# Reading a minibinder's interface with a putative DNA glycosylase

Target, a putative 3-methyladenine DNA glycosylase from Corynebacterium jeikeium: MDRSAQRIDFTQPADVVAPLLLGAVLRHGGVAIELTEVEAYLGTADEASHAFNGPTPRCEVMFGPPQHLYVYASYGIHRAGNLVCSPDGEAGGVLLRAGKIIEGLDIARARRGSKPADEALARGPGNLGAALGLNLDLNGSAVDQVFSGAGDSSPTSAPFTLTPRTAIPEITRGKRIGISKNADALLRFWVPGDRSVSSPRGRQLGTPLRASS

Starting minibinder, 66 residues: METVELRVPRADIDARPYRYDPDKAAVLLNAEMIVNGERVKAFGRFAIPRSELGDSITVLAKIRRL

Folding the sequences together gives this model.
């Protein structure tokens, strides 16, 4: 059976889109990151979201057209990236928390310094943003989906491209990290066992599942 | 979350250039108001042609009871 990459519908809610992003490859400026950990934020229904209390100049991009990047300053020099979801006018977004550098390792290394191992270059949202070269000028940037093997990669002037996955990875879900409101919602998604995943203790370990037989 | 049609005075909104289309304004509504006798937070972001901004605008806004 021929299985091709499926276009991701970013007009869907963030909790529908988020698990579809695992295994997808986000590209910018010569760096490609295969996503391994993301979190969904459900906008005005989600007390943990920047958008919970409505649009502000800071977060208005979350209420805009889907399939665009929302970039914000997280602390110090770090920038975190989110893929905007839900229809234009409704807030939603998927925080990019971790991934594997599959292209442009030398570029990502130059940004991240000599100490982190390769698998740690984009482990954590601030580190991912640094590895990808995010800055606030990129807030609101379009993200075009492109598909390998078609030979006609979409004509795109977009600063970012996303290649949807062709194989479905194993996916685990759990509580989001670093929030106090709506903390019980299971809106963090990751590829268990992948060394790029930040995990609750900052290590790449998912919750073990009992083998079932 | 309840959605309500509201007529909002220009003074109660924040209108700025729309990032994705320069012929439109991004209208940010983020205000407390009285709707059906109750205090609510009303919010939304709308893309409205600049030529259609007047003394008020009519929008479909989300409301949350306070």
């Amino acid at each position: 059976m021929d299985r091709s990459a499926q276009r991701i519908d970013f007009t869907q809610p963030a909790d529908v889109v988020a698990p579809l992003l695992l295994g997808a490859v986000l590209r910018h400026g010569g760096v490609a990151i295969e996503l391994t950990e993301v979190e969904a934020y459900l906008g005005t229904a989600d007390e943990a979201s920047h958008a919970f209390n409505g649009p502000t100049p800071r977060c208005e991009v979350m209420f805009g057209p889907p399939q665009h990047l929302y970039v914000y300053a997280s602390y110090g020099i770090h920038r975190a990236g989110n893929l905007v979801c839900s229809p234009d006018g409704e807030a939603g977004g998927v925080l990019l928390r971790a991934g594997k550098i599959i292209e442009g390792l030398d570029i990502a290394r130059a940004r991240r310094g000599s100490k982190p191992a390769d698998e740690a270059l984009a482990r954590g949202p601030g580190n991912l943003g640094a590895a990808l070269g995010l800055n606030l000028d990129l807030n609101g940037s379009a993200v075009d989906q492109v598909f390998s093997g078609a030979g006609d990669s979409s004509p795109t002037s977009a600063p970012f491209t996303l290649t949807p996955r062709t194989a479905i990875p194993e996916i685990t879900r759990g509580k989001r990290i670093g929030i106090s409101k709506n903390a019980d919602a299971l809106l963090r998604f990751w590829v268990p066992g992948d060394r790029s995943v930040s995990s609750p203790r900052g290590r790449q370990l998912g919750t073990p599942l009992r083998a079932s037989s | 979350m309840e959605t309500v049609e509201l007529r909002v005075p220009r003074a109660d909104i924040d209108a700025r250039p729309y990032r994705y289309d320069p012929d439109k304004a991004a209208v940010l509504l983020n205000a407390e108001m009285i709707v059906n006798g109750e205090r609510v937070k009303a919010f939304g972001r709308f893309a409205i042609p600049r030529s259609e901004l007047g003394d008020s605008i009519t929008v479909l806004a989300k409301i949350r009871r306070l």

The site on the target consists mostly of loops. The stretch from Phe52 to Pro57 leads into a helical segment bearing Glu60, Val61 and Phe63, with Thr44, Pro65, His68 and Asp88 nearby. The binder meets this surface with several strands and the loop holding its Tyr18, Arg19 and Tyr20.

All structures and binding effects here are computed, and none has been measured. Mutations are always in the binder, and each variant is compared with its parent, the best design up to that point.

## The strand face and the loop beside it

Swapping in Y20E and R45Y is predicted to leave binding about as good as before. In the binder's loop, Tyr20 rests against target Pro65 and His68, while Glu20 keeps the proline contact and hydrogen-bonds to the histidine. On strand 4, binder Arg45 lies against target Pro55 and Phe63, bonds to the Phe63 backbone and forms a salt bridge with Asp88. Tyr45 instead touches target Phe63, Gly64 and Gly89. Binder Arg16 also takes over Arg19's salt bridge to target Glu60. Gains and losses may cancel, and the parent stays.

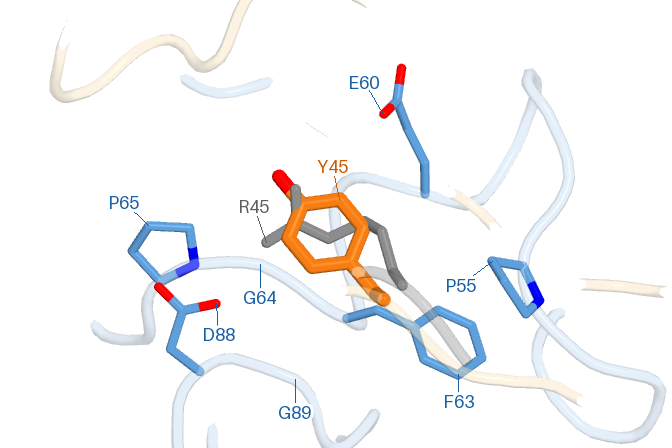
R45Y, with the old side chain in gray, the new one in orange, and target residues including Glu60, Phe63 and Asp88 in blue. Dashes in these pictures mark polar contacts in a single prediction; the text follows the consensus of the predictions, so the two can differ.

Predicted engagement of the target by the N30E and R64L variant wanes sharply. In the parent, binder Asn30 hydrogen-bonds to the backbone of target Asn53 and Pro55, and binder Arg64 to that of target Thr44 and Phe52. Neither glutamate nor leucine normally donates a side-chain hydrogen bond, which may matter on loops with exposed backbone. The variant cannot be placed reliably on the target, however, and neither mutation can be blamed alone. Both are dropped.

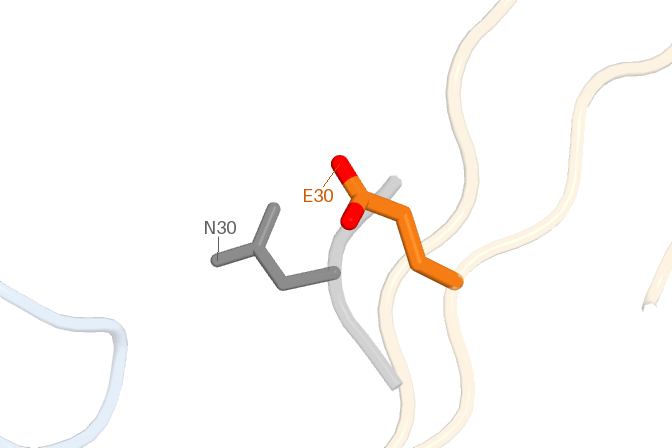
N30E, with the old binder laid onto the new pose and no target residue close enough to draw.

D21T with A26I is probably a neutral change, by the prediction, and is not kept. Binder position 21 has no lasting contact either way, and Ile26 on strand 3 only grazes target Glu60. The binder's loop seems to trade partners without profit: Tyr20 leaves target Pro65 and His68 for Gly140, and Arg19 gives up its bridge to target Glu60 while reaching the Asp137 backbone.

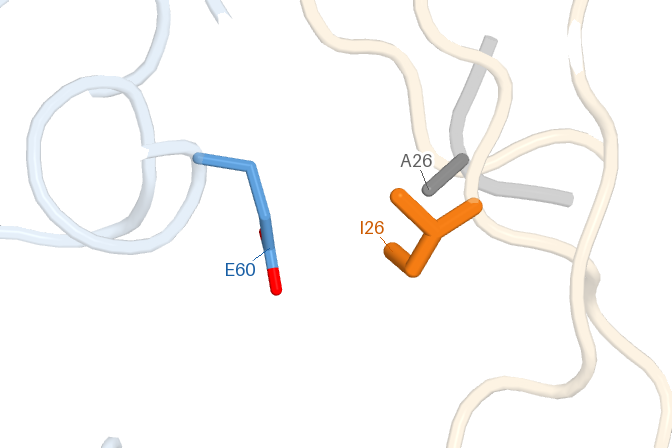
A26I, shown with target Glu60.

Computed binding with Y18K and G44L worsens greatly, so the parent stands. The first mutation removes the tyrosine that hydrogen-bonds to target Asp88. The second puts a bulky side chain on strand 4, where glycine just brushes target Pro55. Leucine might crowd the interface or strain the fold, but no trustworthy pose emerges, and the effects of the two mutations cannot be separated.

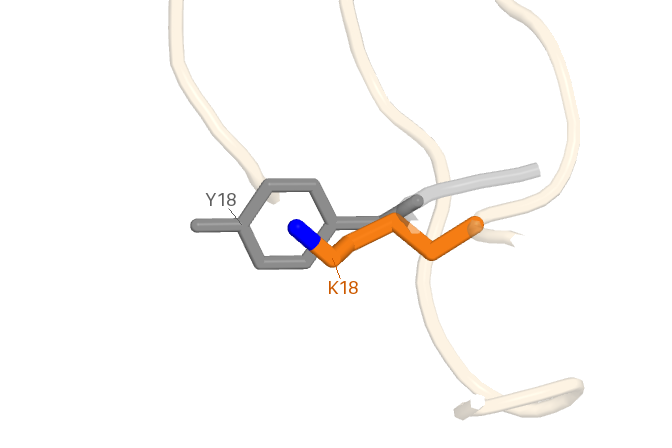
Y18K, with the old binder overlaid on the new pose and no target residue within drawing range.

The modelled interface after R19P and R45P is far less stable, and the pair is discarded. The parent's arginines form salt bridges with target Glu60 and Asp88, respectively, and the variant has no dependable placement. Proline lacks a backbone NH and restricts the chain's geometry, which loops often accommodate and strands seldom do. That makes binder strand position 45 the likelier source of trouble, though this is an inference.

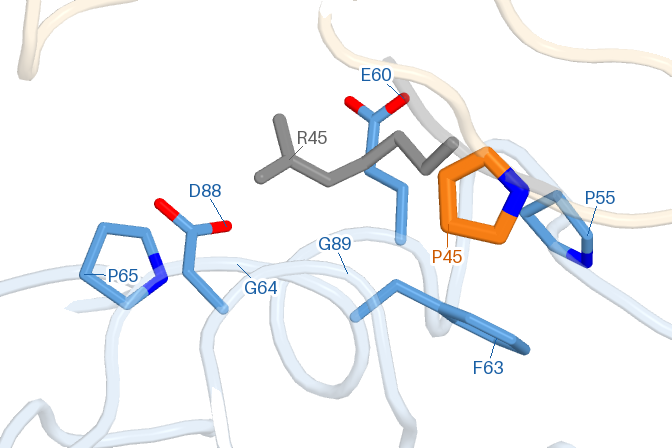
R45P, shown with target residues including Pro55, Phe63 and Asp88.

## Along the target's Asn53 to Val61 stretch

Swapping in N30R is expected to give a roughly equivalent binder. Arginine keeps the hydrogen bond to the backbone of target Asn53, loses the one to Pro55, and lies along the target loop from Asn53 to Thr56. Its longer chain may repay in packing what it loses in bonding. The parent keeps Asn30.

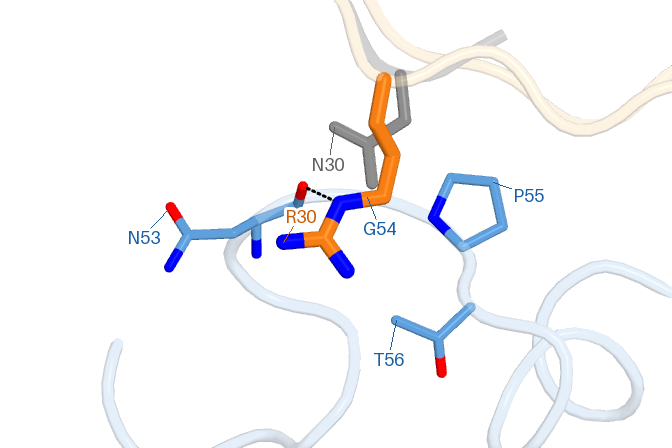
N30R, shown with target Asn53, Gly54, Pro55 and Thr56.

Engagement by the R19D variant is predicted to weaken, and the mutation is dropped. Binder Arg19 pairs with target Glu60, touches Val61 and bonds to the Asn139 backbone. Aspartate is much shorter and would bring a negative charge near that glutamate. Repulsion is a reasonable explanation, although the variant's pose is too uncertain to confirm it.

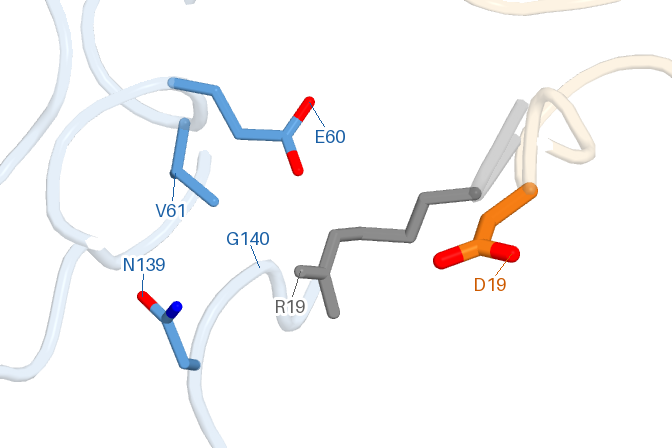
R19D, shown with target Glu60, Val61, Asn139 and Gly140.

D14M with N30L reads as a neutral change in computed binding. Binder Met14 loses aspartate's faint touch on target Pro57, and Leu30 only skims the loop to which asparagine bonded. Elsewhere, the binder's loop picks up target Gly140, and its Arg16 replaces Arg19 as the partner of target Glu60. The hydrogen bonds of binder Asn30 thus look dispensable here, but the parent is unchanged.

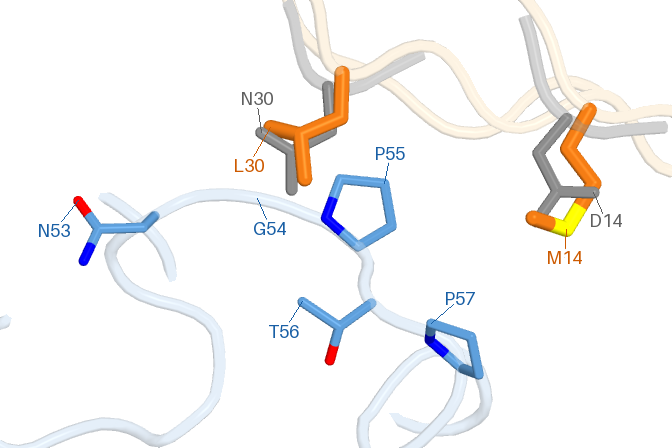
N30L and D14M, shown with target Asn53 through Pro57.

Predicted binding with N30V holds, and the parent again stays. Valine contacts only target Pro55, while binder Lys41 reaches the backbone of target Asn53. Since binder position 30 tolerates arginine, leucine and valine, the earlier N30E and R64L setback probably reflects the negative charge, the loss of Arg64, or both.

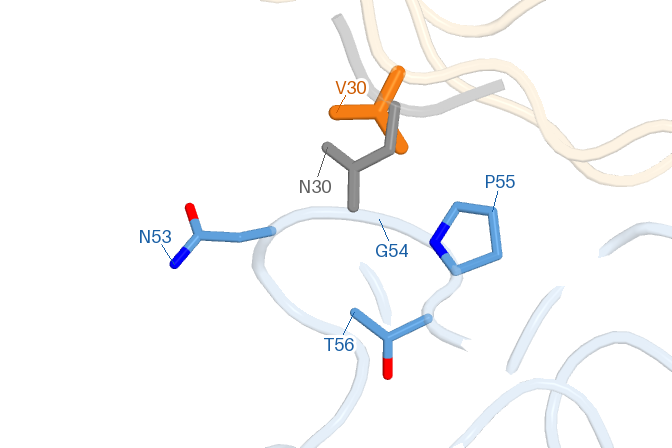
N30V, shown with target Asn53 through Thr56.

## Around the target's Glu60, Pro65 and His68

The modelled interface after M1N and Y20F is about as stable as before. Binder Asn1 keeps methionine's contact with target Thr44 and adds hydrogen bonds to it. Binder Phe20 sits against target Pro65 and His68 just as tyrosine does, so that packing seems not to need the hydroxyl. Any gain may be offset as binder Arg16 leaves target Pro57 and binder Arg19 loses its salt bridge. Neither mutation is adopted from this variant.

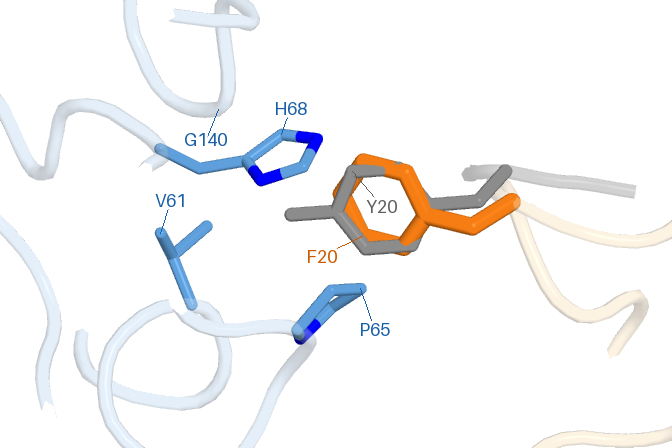
Y20F, shown with target Val61, Pro65, His68 and Gly140.

Swapping in R19P and R45Y is predicted to make a stronger binder, which becomes the parent. Binder Pro19 gives up arginine's contacts. Binder Tyr45 loses the bridge to target Asp88, but lays its ring against Pro55, Glu60, Phe63 and Gly64 and hydrogen-bonds to Glu60. Tyrosine suits such a patch, offering a flat face for packing and a hydroxyl for the carboxylate.

That bond was absent when R45Y came with Y20E, so removing binder Arg19 may help free the glutamate for it. Neither mutation earns the credit alone. The result does suggest that R45P was the main liability in the double-proline variant, and that R19D suffered from more than the loss of arginine.

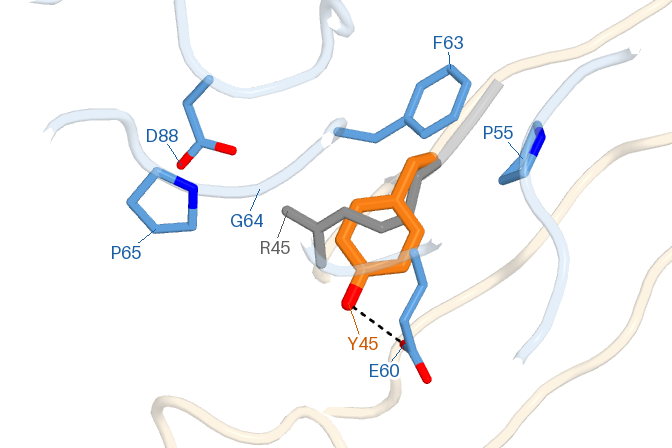
R45Y, shown with target residues including Pro55, Glu60, Phe63 and Gly64.

Computed engagement by the Y20F variant strengthens, and the mutation is carried forward. Phenylalanine retains the contacts with target Pro65 and His68 and adds Val61 and Gly140. Without a hydroxyl to accommodate, the ring may settle further into this largely nonpolar patch. The same mutation brought no gain alongside M1N, when binder Arg19 still lay against target Val61, so its value plausibly depends on its neighbors.

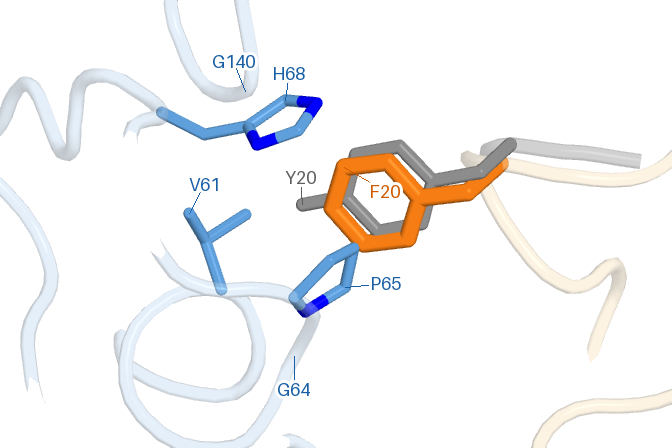
Y20F, shown with target Val61, Gly64, Pro65, His68 and Gly140.

## The rim and the scaffold behind the interface

I13L is probably neutral for predicted binding, and the parent is retained. Neither side chain at this binder loop position holds a contact with the target, and the two are alike in size and hydrophobicity. Binder Phe43 slips off target Thr44 at no apparent cost.

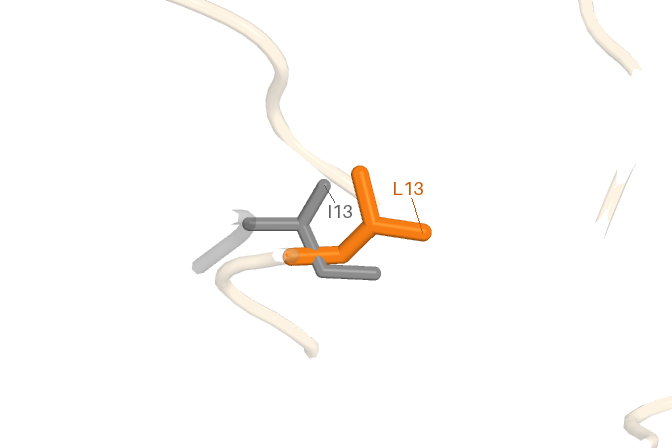
I13L, with no target residue near enough to draw.

Modelled binding with D14S and L60P improves, making this variant the parent. Binder Asp14 on strand 2 only grazes target Pro57, and serine has no steady contact. Binder position 60, on strand 5, has none before or after. The contacts do not explain the gain. An effect on the binder's shape or charge is possible, from either mutation.

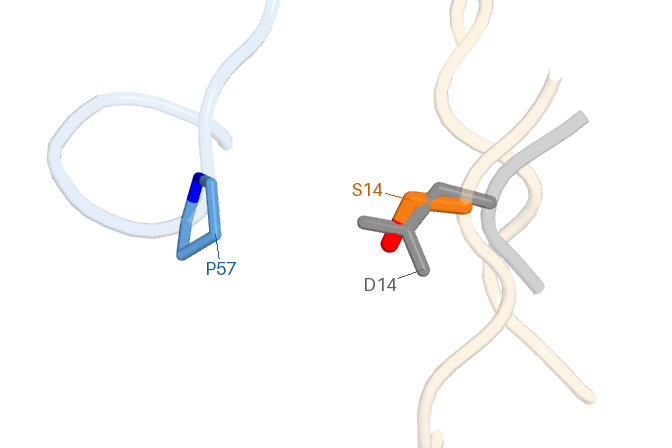
D14S, shown with target Pro57.

The interface after I13L and I34T is expected to be about as stable as the parent's, and the pair is set aside. Neither position, in the loop or on strand 3, engages the target before or after. Binder Phe43 exchanges target Thr44 for Asn53, apparently an even trade.

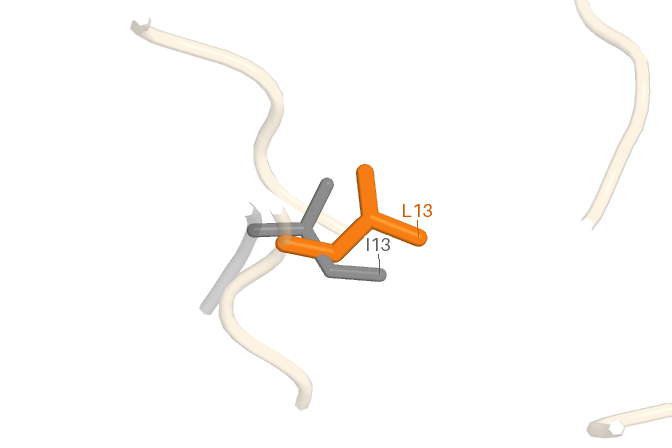
I13L, with no target residue within drawing range.

Swapping in I13L and I48L is predicted to leave a slightly stronger binder, and both mutations are kept. Neither residue has a steady target contact, but binder Phe43, on the same strand as position 48, gains one with target Asn53. Subtle repacking within the binder could be responsible. The neutral results with I13L point toward I48L or the combination, though I48L is never tested alone.

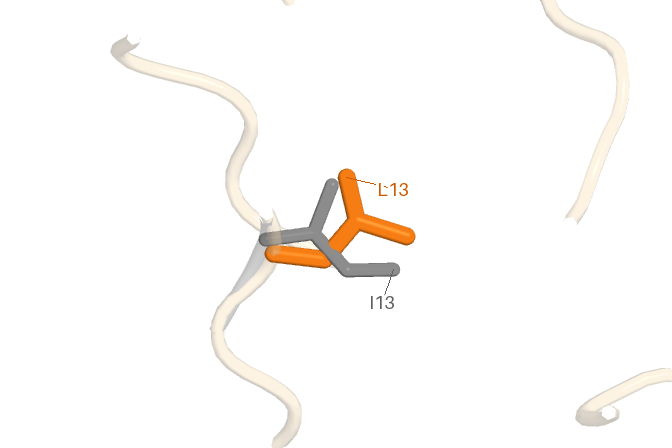
I13L, with no target residue close enough to appear.

## What the site asks of a binder

This last variant is the best overall. It carries I13L, D14S, R19P, Y20F, R45Y, I48L and L60P, has a confidently modelled interface, and is predicted to bind far better than the starting design.

Final sequence: METVELRVPRADLSARPYPFDPDKAAVLLNAEMIVNGERVKAFGYFALPRSELGDSITVPAKIRRL

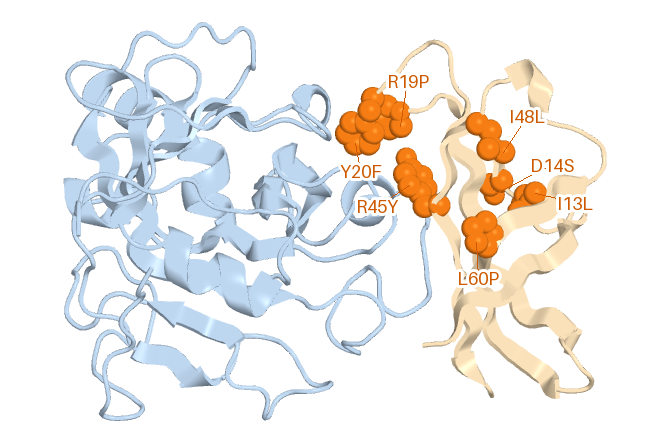
The whole final complex, with the target in pale blue, the binder in pale orange, and side chains that differ from the start as orange spheres.

The predictions favor aromatic side chains around the target's helical segment. Tyrosine at binder position 45 covers target Pro55, Phe63 and Gly64 while bonding to Glu60. Phenylalanine at binder position 20 fits among target Val61, Pro65, His68 and Gly140. Both are favored in the company of binder Pro19, which in the final model touches target Glu60, while binder Arg16 supplies that glutamate's salt bridge.

Along the target's Phe52 to Pro57 loop, binder Leu28 and Phe43 provide hydrophobic packing, and binder Arg64 bonds to the backbone of target Thr44 and Phe52. Binder Lys62 pairs with target Glu90. These look worth preserving, although none is tested alone. Binder position 30 accepts asparagine, arginine or an aliphatic residue, and changes away from the contact surface can also help.

The predictions disfavor aspartate at binder position 19, near target Glu60. On the weaker evidence of paired mutations, they also argue against proline at binder position 45, N30E with R64L, and Y18K with G44L.